Side-chain swaps in a minibinder against ClpS

The target is the ATP-dependent Clp protease adapter protein ClpS from Nocardiaceae.

Target sequence: MDGLSAREVVAASPQAVPAQTEAVAADESHDTPWVTIVWDDPVNLMHYVTYVFQKLFGYSKAKATELMMQVHSEGKAVVSSGERDAMENDVRRLHAAGLWATMQQDK

Starting minibinder: SESLEELFDKFFEAKLEALDALAAGEEPDKKAIREVIKSIRKIKKIPGREKEVKQLIKMAKRLLRKMQAKGFDASEFLEELDEVAQ

Predicted structure:
Amino acid sequence: MDGLSAREVVAASPQAVPAQTEAVAADESHDTPWVTIVWDDPVNLMHYVTYVFQKLFGYSKAKATELMMQVHSEGKAVVSSGERDAMENDVRRLHAAGLWATMQQDK
Amino acid sequence: SESLEELFDKFFEAKLEALDALAAGEEPDKKAIREVIKSIRKIKKIPGREKEVKQLIKMAKRLLRKMQAKGFDASEFLEELDEVAQ
Repeated sequence: MDGLSAREVVAASPQAVPAQTEAVAADESHDTPWVTIVWDDPVNLMHYVTYVFQKLFGYSKAKATELMMQVHSEGKAVVSSGERDAMENDVRRLHAAGLWATMQQDK
Repeated sequence: SESLEELFDKFFEAKLEALDALAAGEEPDKKAIREVIKSIRKIKKIPGREKEVKQLIKMAKRLLRKMQAKGFDASEFLEELDEVAQ
């Protein structure tokens, strides 16, 4: 039931919303969303990763477990997608929970 | 008695509460830190869970060192975790 292969989260993403710099206006494609990616971390229990996905994204236990298993077996998973600002917020919350997360535009 | 899943949930909830306080620049509630450590002690009493206990201790130490990095005293709790690890 509990494949407990915990991995440590290494924070890899940038820390700040750039308050004073212009967004070099990334010409974001209107038909290409941004995605948030969670990376495997040997310190975190698999159950913790599942818990965080349920807590932050409101996913069912089944979906959160599926994403956690993808992180464990494939080293990463896309855990959310949407507009840039929303993905920046998702990354920030995942970092606050101690998970290793990045974002990219899904082109 | 409390199931393993309930004990994990208590640990995770308390850890996230403490992390939320740190993200807001505030000292975590000591009750949350005590719940983190208390949950580990209870799980340690369950036979066959030594691997999980070791990982929970690592997770708790990471939280406490983040507390210290933010300028809050975590020395008593780190000492308690060392005792739990024995």

All structures and binding outcomes here are computed predictions, not laboratory measurements.

The first trial applies F12L+E13L to the starting design, which serves as the template. In the binder's first helix, Phe12 rests against the target's His47, Tyr48 and Tyr51, while Glu13 just grazes Tyr51. In the prediction, the pair seems to hurt binding badly. The variant has no reliable placement on the target. Leucine may fit this aromatic patch poorly, but its effect cannot be separated from that of losing Glu13.

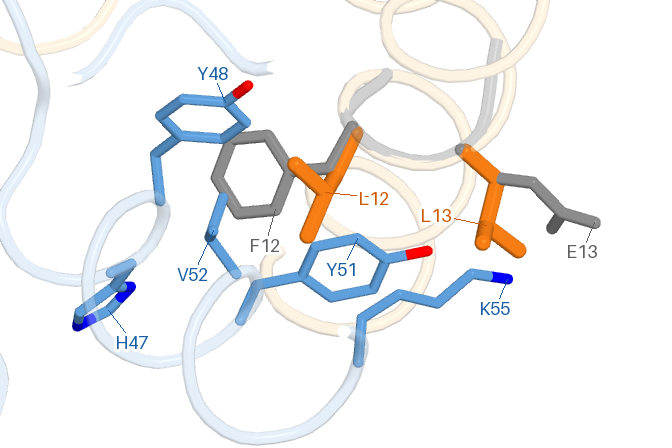
F12L+E13L overlaid on the template's pose near target His47, Tyr48 and Tyr51, with old side chains gray, new ones orange and target residues blue. These views use one predicted model apiece and draw its polar contacts as dashes; the text counts only contacts that most of the models share.

E52I+Q55V moves to the binder's third helix. Glu52 brushes target Leu45, while Gln55 lies against that leucine and hydrogen-bonds to the backbone of target Pro42 and Val43. Under these swaps, predicted affinity drops sharply, and no dependable complex emerges. Valine's side chain cannot form hydrogen bonds, so a lost hold on this target loop is a plausible cause.

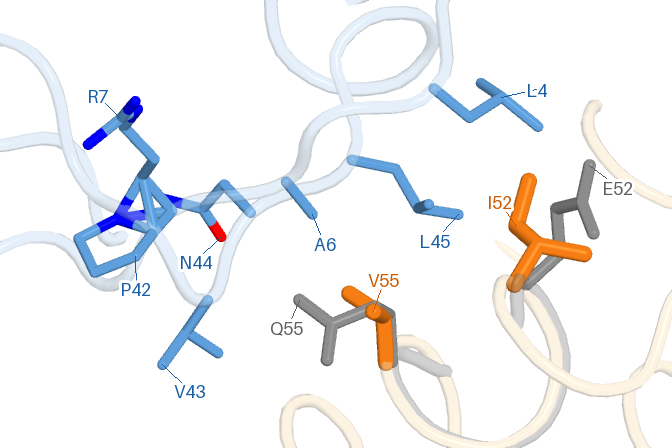
E52I+Q55V overlaid on the template's pose beside target Pro42, Val43, Asn44 and Leu45.

E13K+A32T changes binder Glu13, at the fringe of target Tyr51, and Ala32, a second-helix residue with no lasting target contact. The variant shows greatly reduced binding in the prediction. Its position on the target is uncertain, and the sparse contacts of the old residues do not explain why.

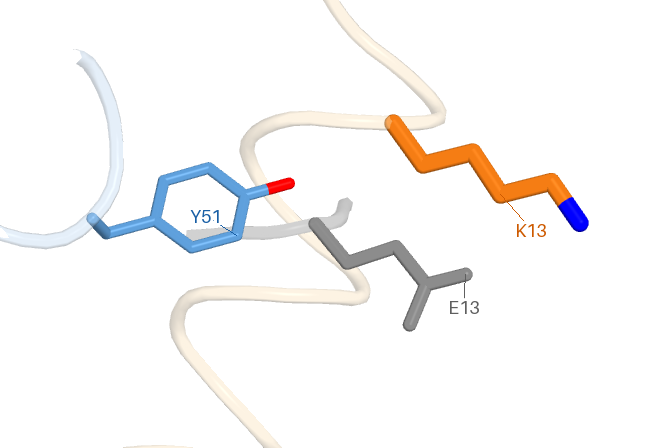
E13K beside target Tyr51.

L4R+F12T replaces binder Leu4, which has no steady partner on the target, and Phe12, which meets target His47, Tyr48 and Tyr51. This variant is predicted to be a far weaker binder than the template, with no trustworthy pose. Threonine branches close to the backbone and tends to suit helices poorly, which may contribute, as may the new arginine.

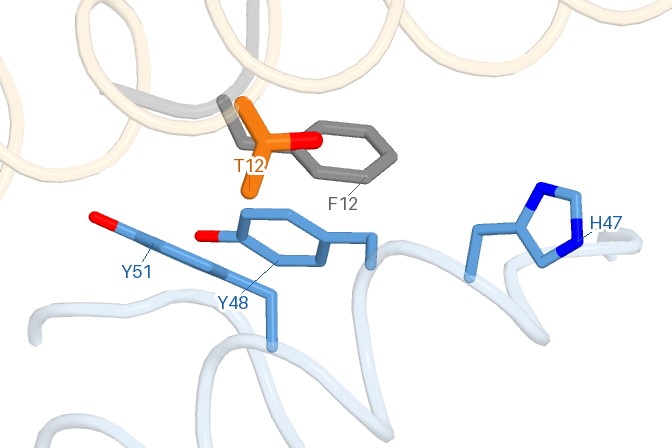
F12T among target His47, Tyr48 and Tyr51.

In L16I+K51I, the outgoing binder residues are Leu16, which touches target Tyr51 and Ala97, and Lys51, which makes no stable contact. The swaps seem to do serious harm to modelled binding, and the variant cannot be placed with confidence. Isoleucine is as large and oily as leucine, so any harm at position 16 probably comes from its different branching.

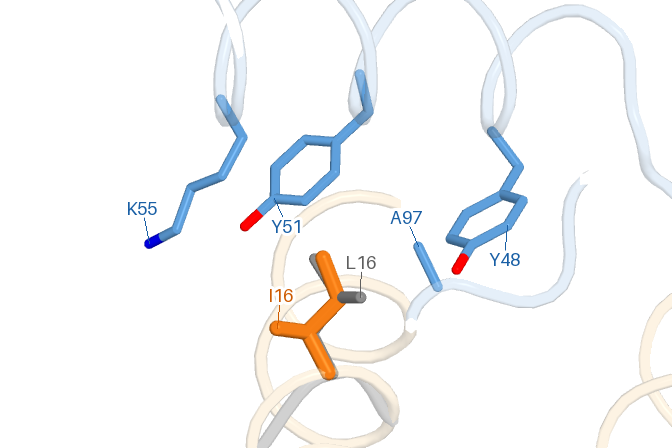
L16I overlaid on the template's pose near target Tyr48, Tyr51, Lys55 and Ala97.

F8I+E52A alters two binder residues near target Leu45: Phe8, which leans on it and on His47, and Glu52, which only skims it. Under this pair, computed affinity falls steeply. No convincing pose is left to inspect. Trimming both side chains may leave Leu45 poorly covered, or isoleucine may sit awkwardly in the helix.

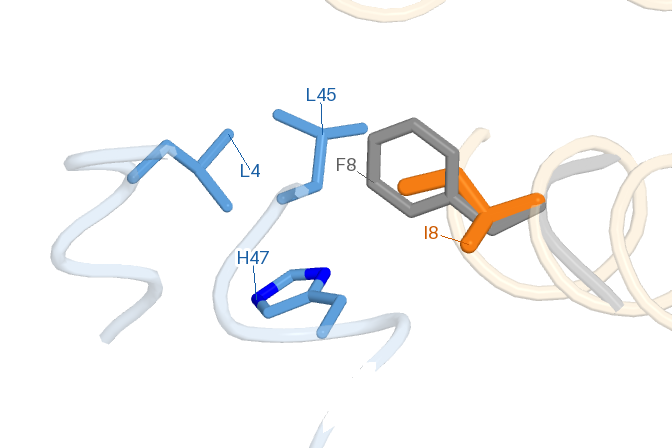
F8I overlaid on the template's pose near target Leu4, Leu45 and His47.

F8L+K15Y again replaces binder Phe8, together with Lys15, which hydrogen-bonds to target Tyr48. The variant shows greatly improved predicted binding and becomes the template. Leu8 only brushes target Leu45 and His47, but Tyr15 now lies against Tyr48. Binder Ala23 also reaches target Ala96, while binder Leu16 loses target Tyr51. Contact between the two tyrosines is a plausible source of the gain, although neither swap is tested alone.

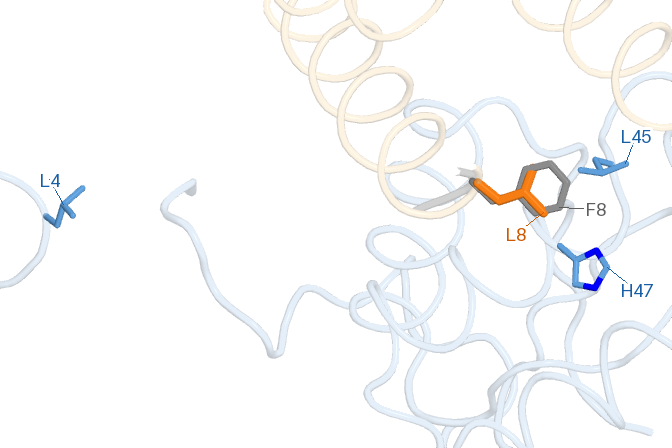
F8L beside target Leu4, Leu45 and His47.

L16D+M59L is made on this new template, where binder Leu16 touches target Ala97 and binder Met59 spans target Val43, Asn44, Leu45 and Tyr48. The variant is expected to bind far more weakly than the template. The binder shifts: Asp16 hydrogen-bonds to target Tyr51, and both Asp16 and Asp20 form salt bridges with target Lys55. Leu59 keeps only Tyr48, binder Tyr15 moves from Tyr48 to Tyr51, and binder Leu19 leaves Ala97. The new polar links apparently do not repay the lost packing.

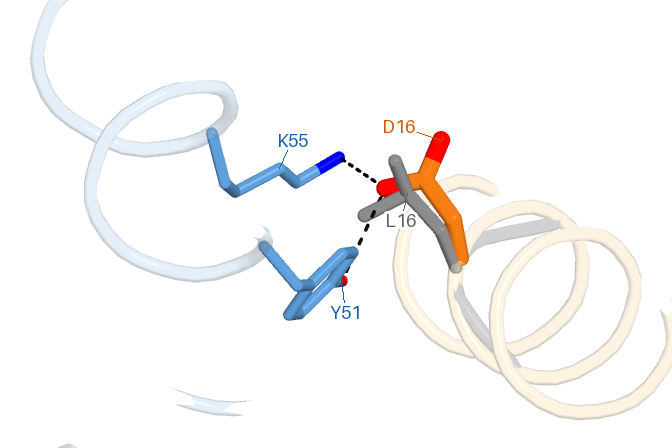
L16D near target Tyr51 and Lys55, with the template overlaid on the variant's pose.

E13I+M59F swaps binder Glu13, still grazing target Tyr51, and Met59, which fits between the target loop and Tyr48. The prediction suggests that this hurts binding severely, and it offers no secure placement. A rigid ring may be unable to follow a surface that flexible methionine can, though Ile13 could share the blame.

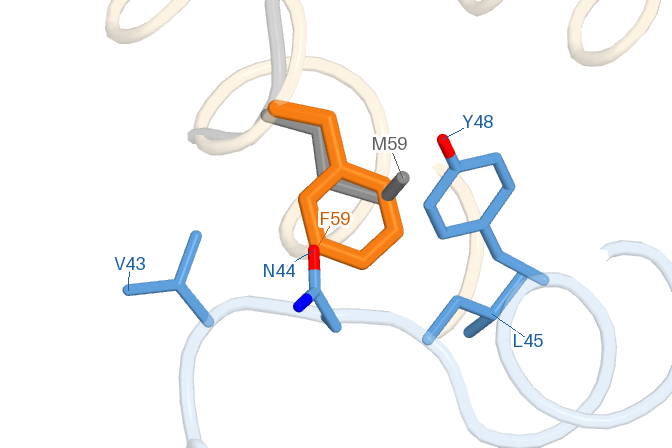
M59F overlaid on the template's pose among target Val43, Asn44, Leu45 and Tyr48.

F12A+D20Q replaces binder Phe12, now against target Leu45, His47, Tyr48 and Tyr51, and binder Asp20, which has no consistent contact. Under these swaps, predicted affinity goes up, and both are carried into the template. Ala12 still meets the two tyrosines, and Gln20 lightly touches target Leu56 and Ala96. Binder Leu8 settles against His47, binder Asp9 hydrogen-bonds to it, and binder Leu16 regains Tyr51. A smaller side chain may let its neighbours seat more closely, and removing the charge at position 20 may also help.

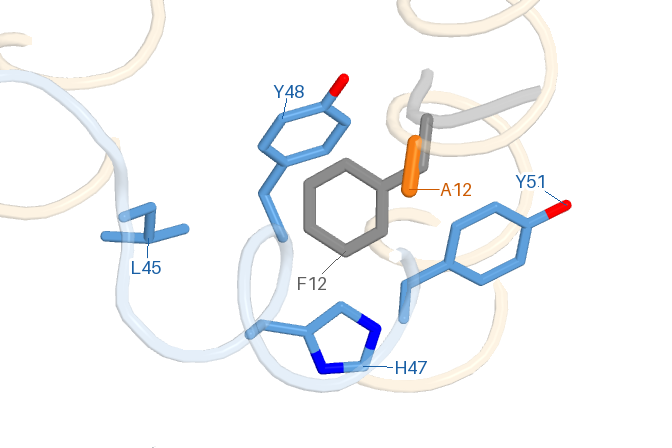
F12A among target Leu45, His47, Tyr48 and Tyr51.

Y15R+L16Q changes binder Tyr15, the partner of target Tyr48, and binder Leu16, which now contacts target Tyr51, Lys55 and Ala97. The variant shows much poorer computed binding and has no well-defined pose. Two strongly polar side chains probably make a poor substitute for this largely nonpolar stretch of the helix.

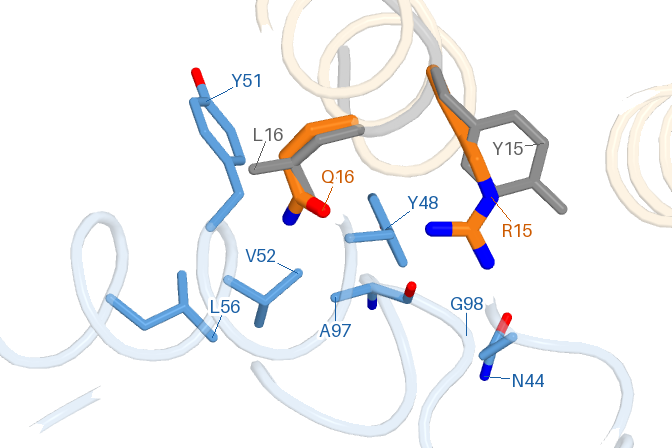
Y15R+L16Q overlaid on the template's pose near target Tyr48, Tyr51 and Ala97.

L16F+K51Y puts rings in place of the same Leu16 and of binder Lys51, which remains without a steady contact. In predicted binding the variant is about the same as the template, which is retained. Phe16 keeps leucine's partners and adds target Leu56, and the binder's new Tyr51 grazes target Leu45. Binder Gln20 gains a hydrogen bond to the backbone of target Ala96, while binder Gln55 loses its packing against target Val43. There seems to be room for a larger nonpolar residue at position 16, but extra contacts need not bring a net gain.

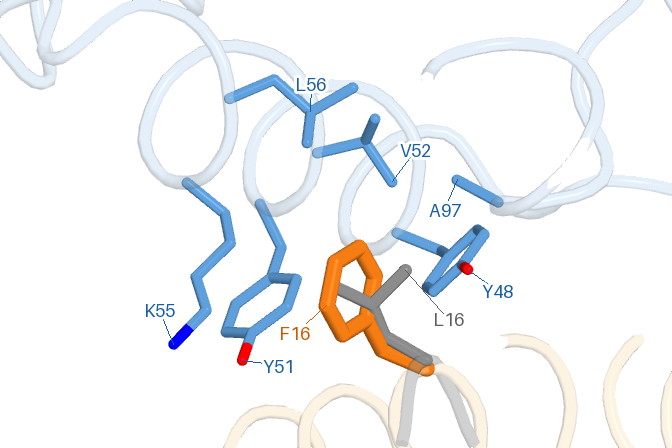
L16F surrounded by target Tyr51, Lys55, Leu56 and Ala97.

E13R+Y15W replaces binder Glu13, at the edge of target Tyr51, and binder Tyr15, against target Tyr48. As modelled, the pair seems to hurt binding. Each new residue keeps its predecessor's contact, but packing is lost between binder Leu16 and target Lys55, and between binder Gln55 and target Val43. The bulkier tryptophan may nudge the interface out of place, although the arginine cannot be ruled out.

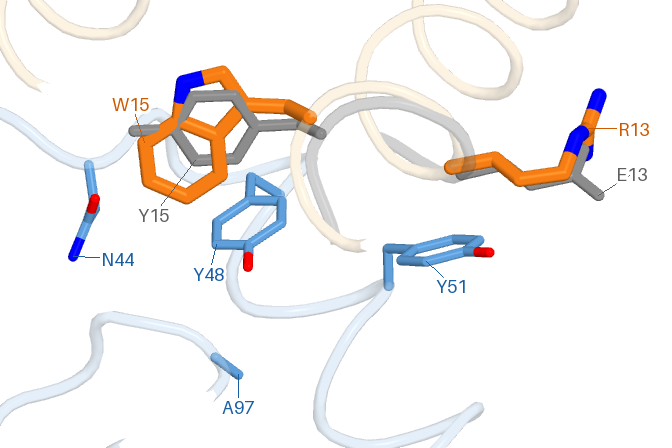
E13R+Y15W near target Asn44, Tyr48, Tyr51 and Ala97.

L16D+A23M exchanges binder Leu16, set against target Tyr51, Lys55 and Ala97, and binder Ala23, against target Ala96. Under this pair, expected affinity goes down a long way. The pose shifts, with Met23 still on Ala96. Asp16 touches Tyr51 and forms a salt bridge with Lys55, but loses Ala97. Both variants carrying Asp16 shift and fare badly, suggesting that this site prefers nonpolar packing to a charge pair.

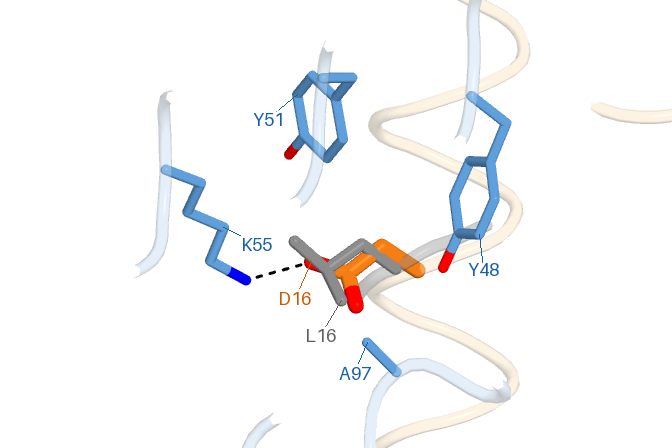
L16D among target Tyr48, Tyr51, Lys55 and Ala97.

Y15L+K58R changes binder Tyr15, on target Tyr48, and binder Lys58, which just reaches target Val43. The variant shows essentially unchanged predicted binding, so the template stays. Leu15 still covers Tyr48 and Arg58 makes fuller contact with Val43, while binder Leu19 loses target Ala97. Position 15 may need a well-fitting nonpolar surface more than a ring, unless Arg58 is masking a loss.

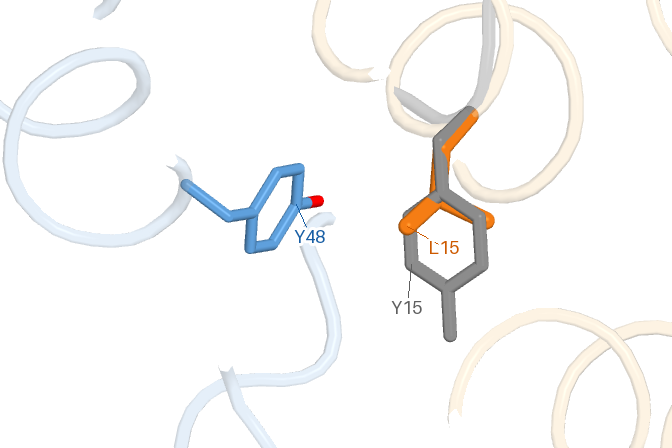
Y15L beside target Tyr48.

L8N+A12F replaces binder Leu8, which rests on target His47, and returns phenylalanine to position 12, where alanine meets target Tyr48 and Tyr51. The variant is predicted to be a much weaker binder than the template. Phe12 recovers its former partners, but Asn8 makes no lasting contact. Binder Gln55 also loses its hydrogen bonds to target Pro42 and Val43, along with its packing on Val43. The large ring and the missing leucine may together unseat the third helix from the loop.

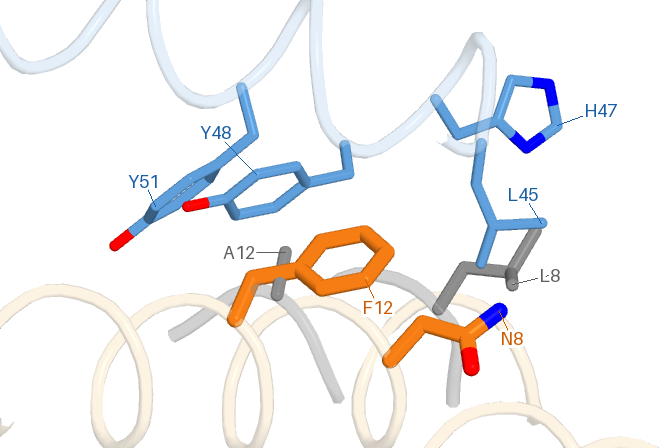
L8N+A12F near target Leu45, His47, Tyr48 and Tyr51.

E5L+E13Y replaces two binder glutamates: Glu5, salt-bridged to target Lys61, and Glu13, skimming target Tyr51. The swaps seem not to matter for computed binding and are not kept. Leu5 only brushes target His47, and Tyr13 remains marginal to Tyr51. The salt bridge appears dispensable, as charge pairs exposed to water often are.

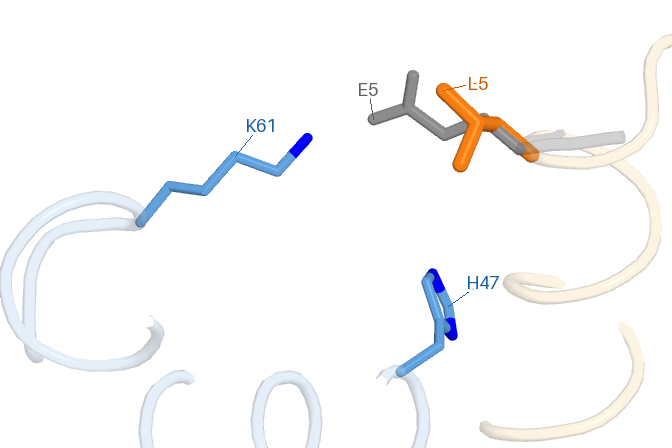
E5L near target His47 and Lys61.

E13K+K58L swaps binder Glu13 and Lys58, in faint contact with target Tyr51 and Val43, respectively. Under these swaps, predicted affinity holds roughly steady, and the template stands. Both contacts stay faint, as suits positions at the rim. E13K earlier accompanies a large loss when paired with A32T, so that result probably depends on the partner swap or on the starting template.

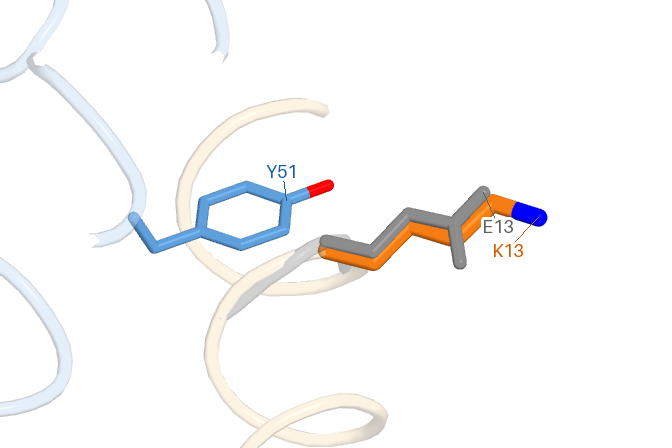
E13K next to target Tyr51.

The best design overall carries F8L+F12A+K15Y+D20Q. It is predicted to bind far better than the starting design, and its interface is modelled with confidence.

Final sequence: SESLEELLDKFAEAYLEALQALAAGEEPDKKAIREVIKSIRKIKKIPGREKEVKQLIKMAKRLLRKMQAKGFDASEFLEELDEVAQ

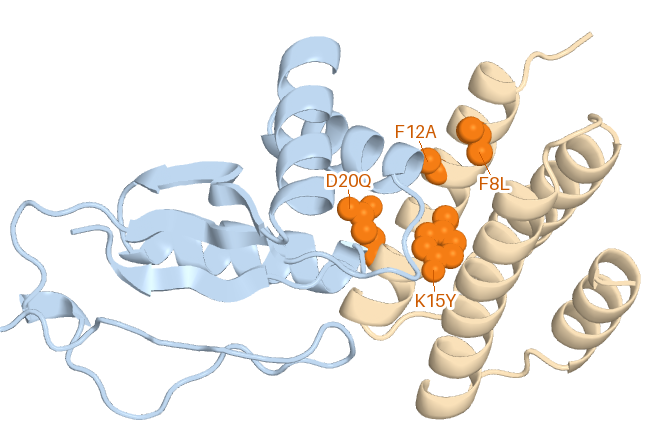
The whole final complex, with the target pale blue, the binder pale orange and side chains that differ from the start as orange spheres.

Against ClpS, the predictions favor a first helix with a mostly nonpolar face and carefully matched side-chain sizes. Binder Leu8 and the hydrogen-bonding Asp9 meet target His47, and a small Ala12 fits against target Tyr48 and Tyr51. Binder position 15 suits tyrosine, or perhaps leucine, against Tyr48. Position 16 suits leucine or phenylalanine between target Tyr51, Lys55 and Ala97. Binder Leu19 and Ala23 extend this face over target Ala97 and Ala96.

On the third helix, the favored design holds the target loop from Asp41 to Leu45. Binder Gln55 supplies hydrogen bonds to its backbone, Leu56 and the flexible Met59 supply packing, and Arg62 pairs with Asp41, though Leu56 and Arg62 are never varied. Binder positions 5, 13, 51 and 58 look more forgiving in the final template.

Because all swaps come in pairs, the cautions are inferences. The predictions disfavor designs with polar residues at binder positions 8 or 16, arginine or tryptophan at 15, or leucine or phenylalanine at 59. They also argue against bulk at 12 and against side chains that branch next to the backbone at 8, 12, 16 or 55.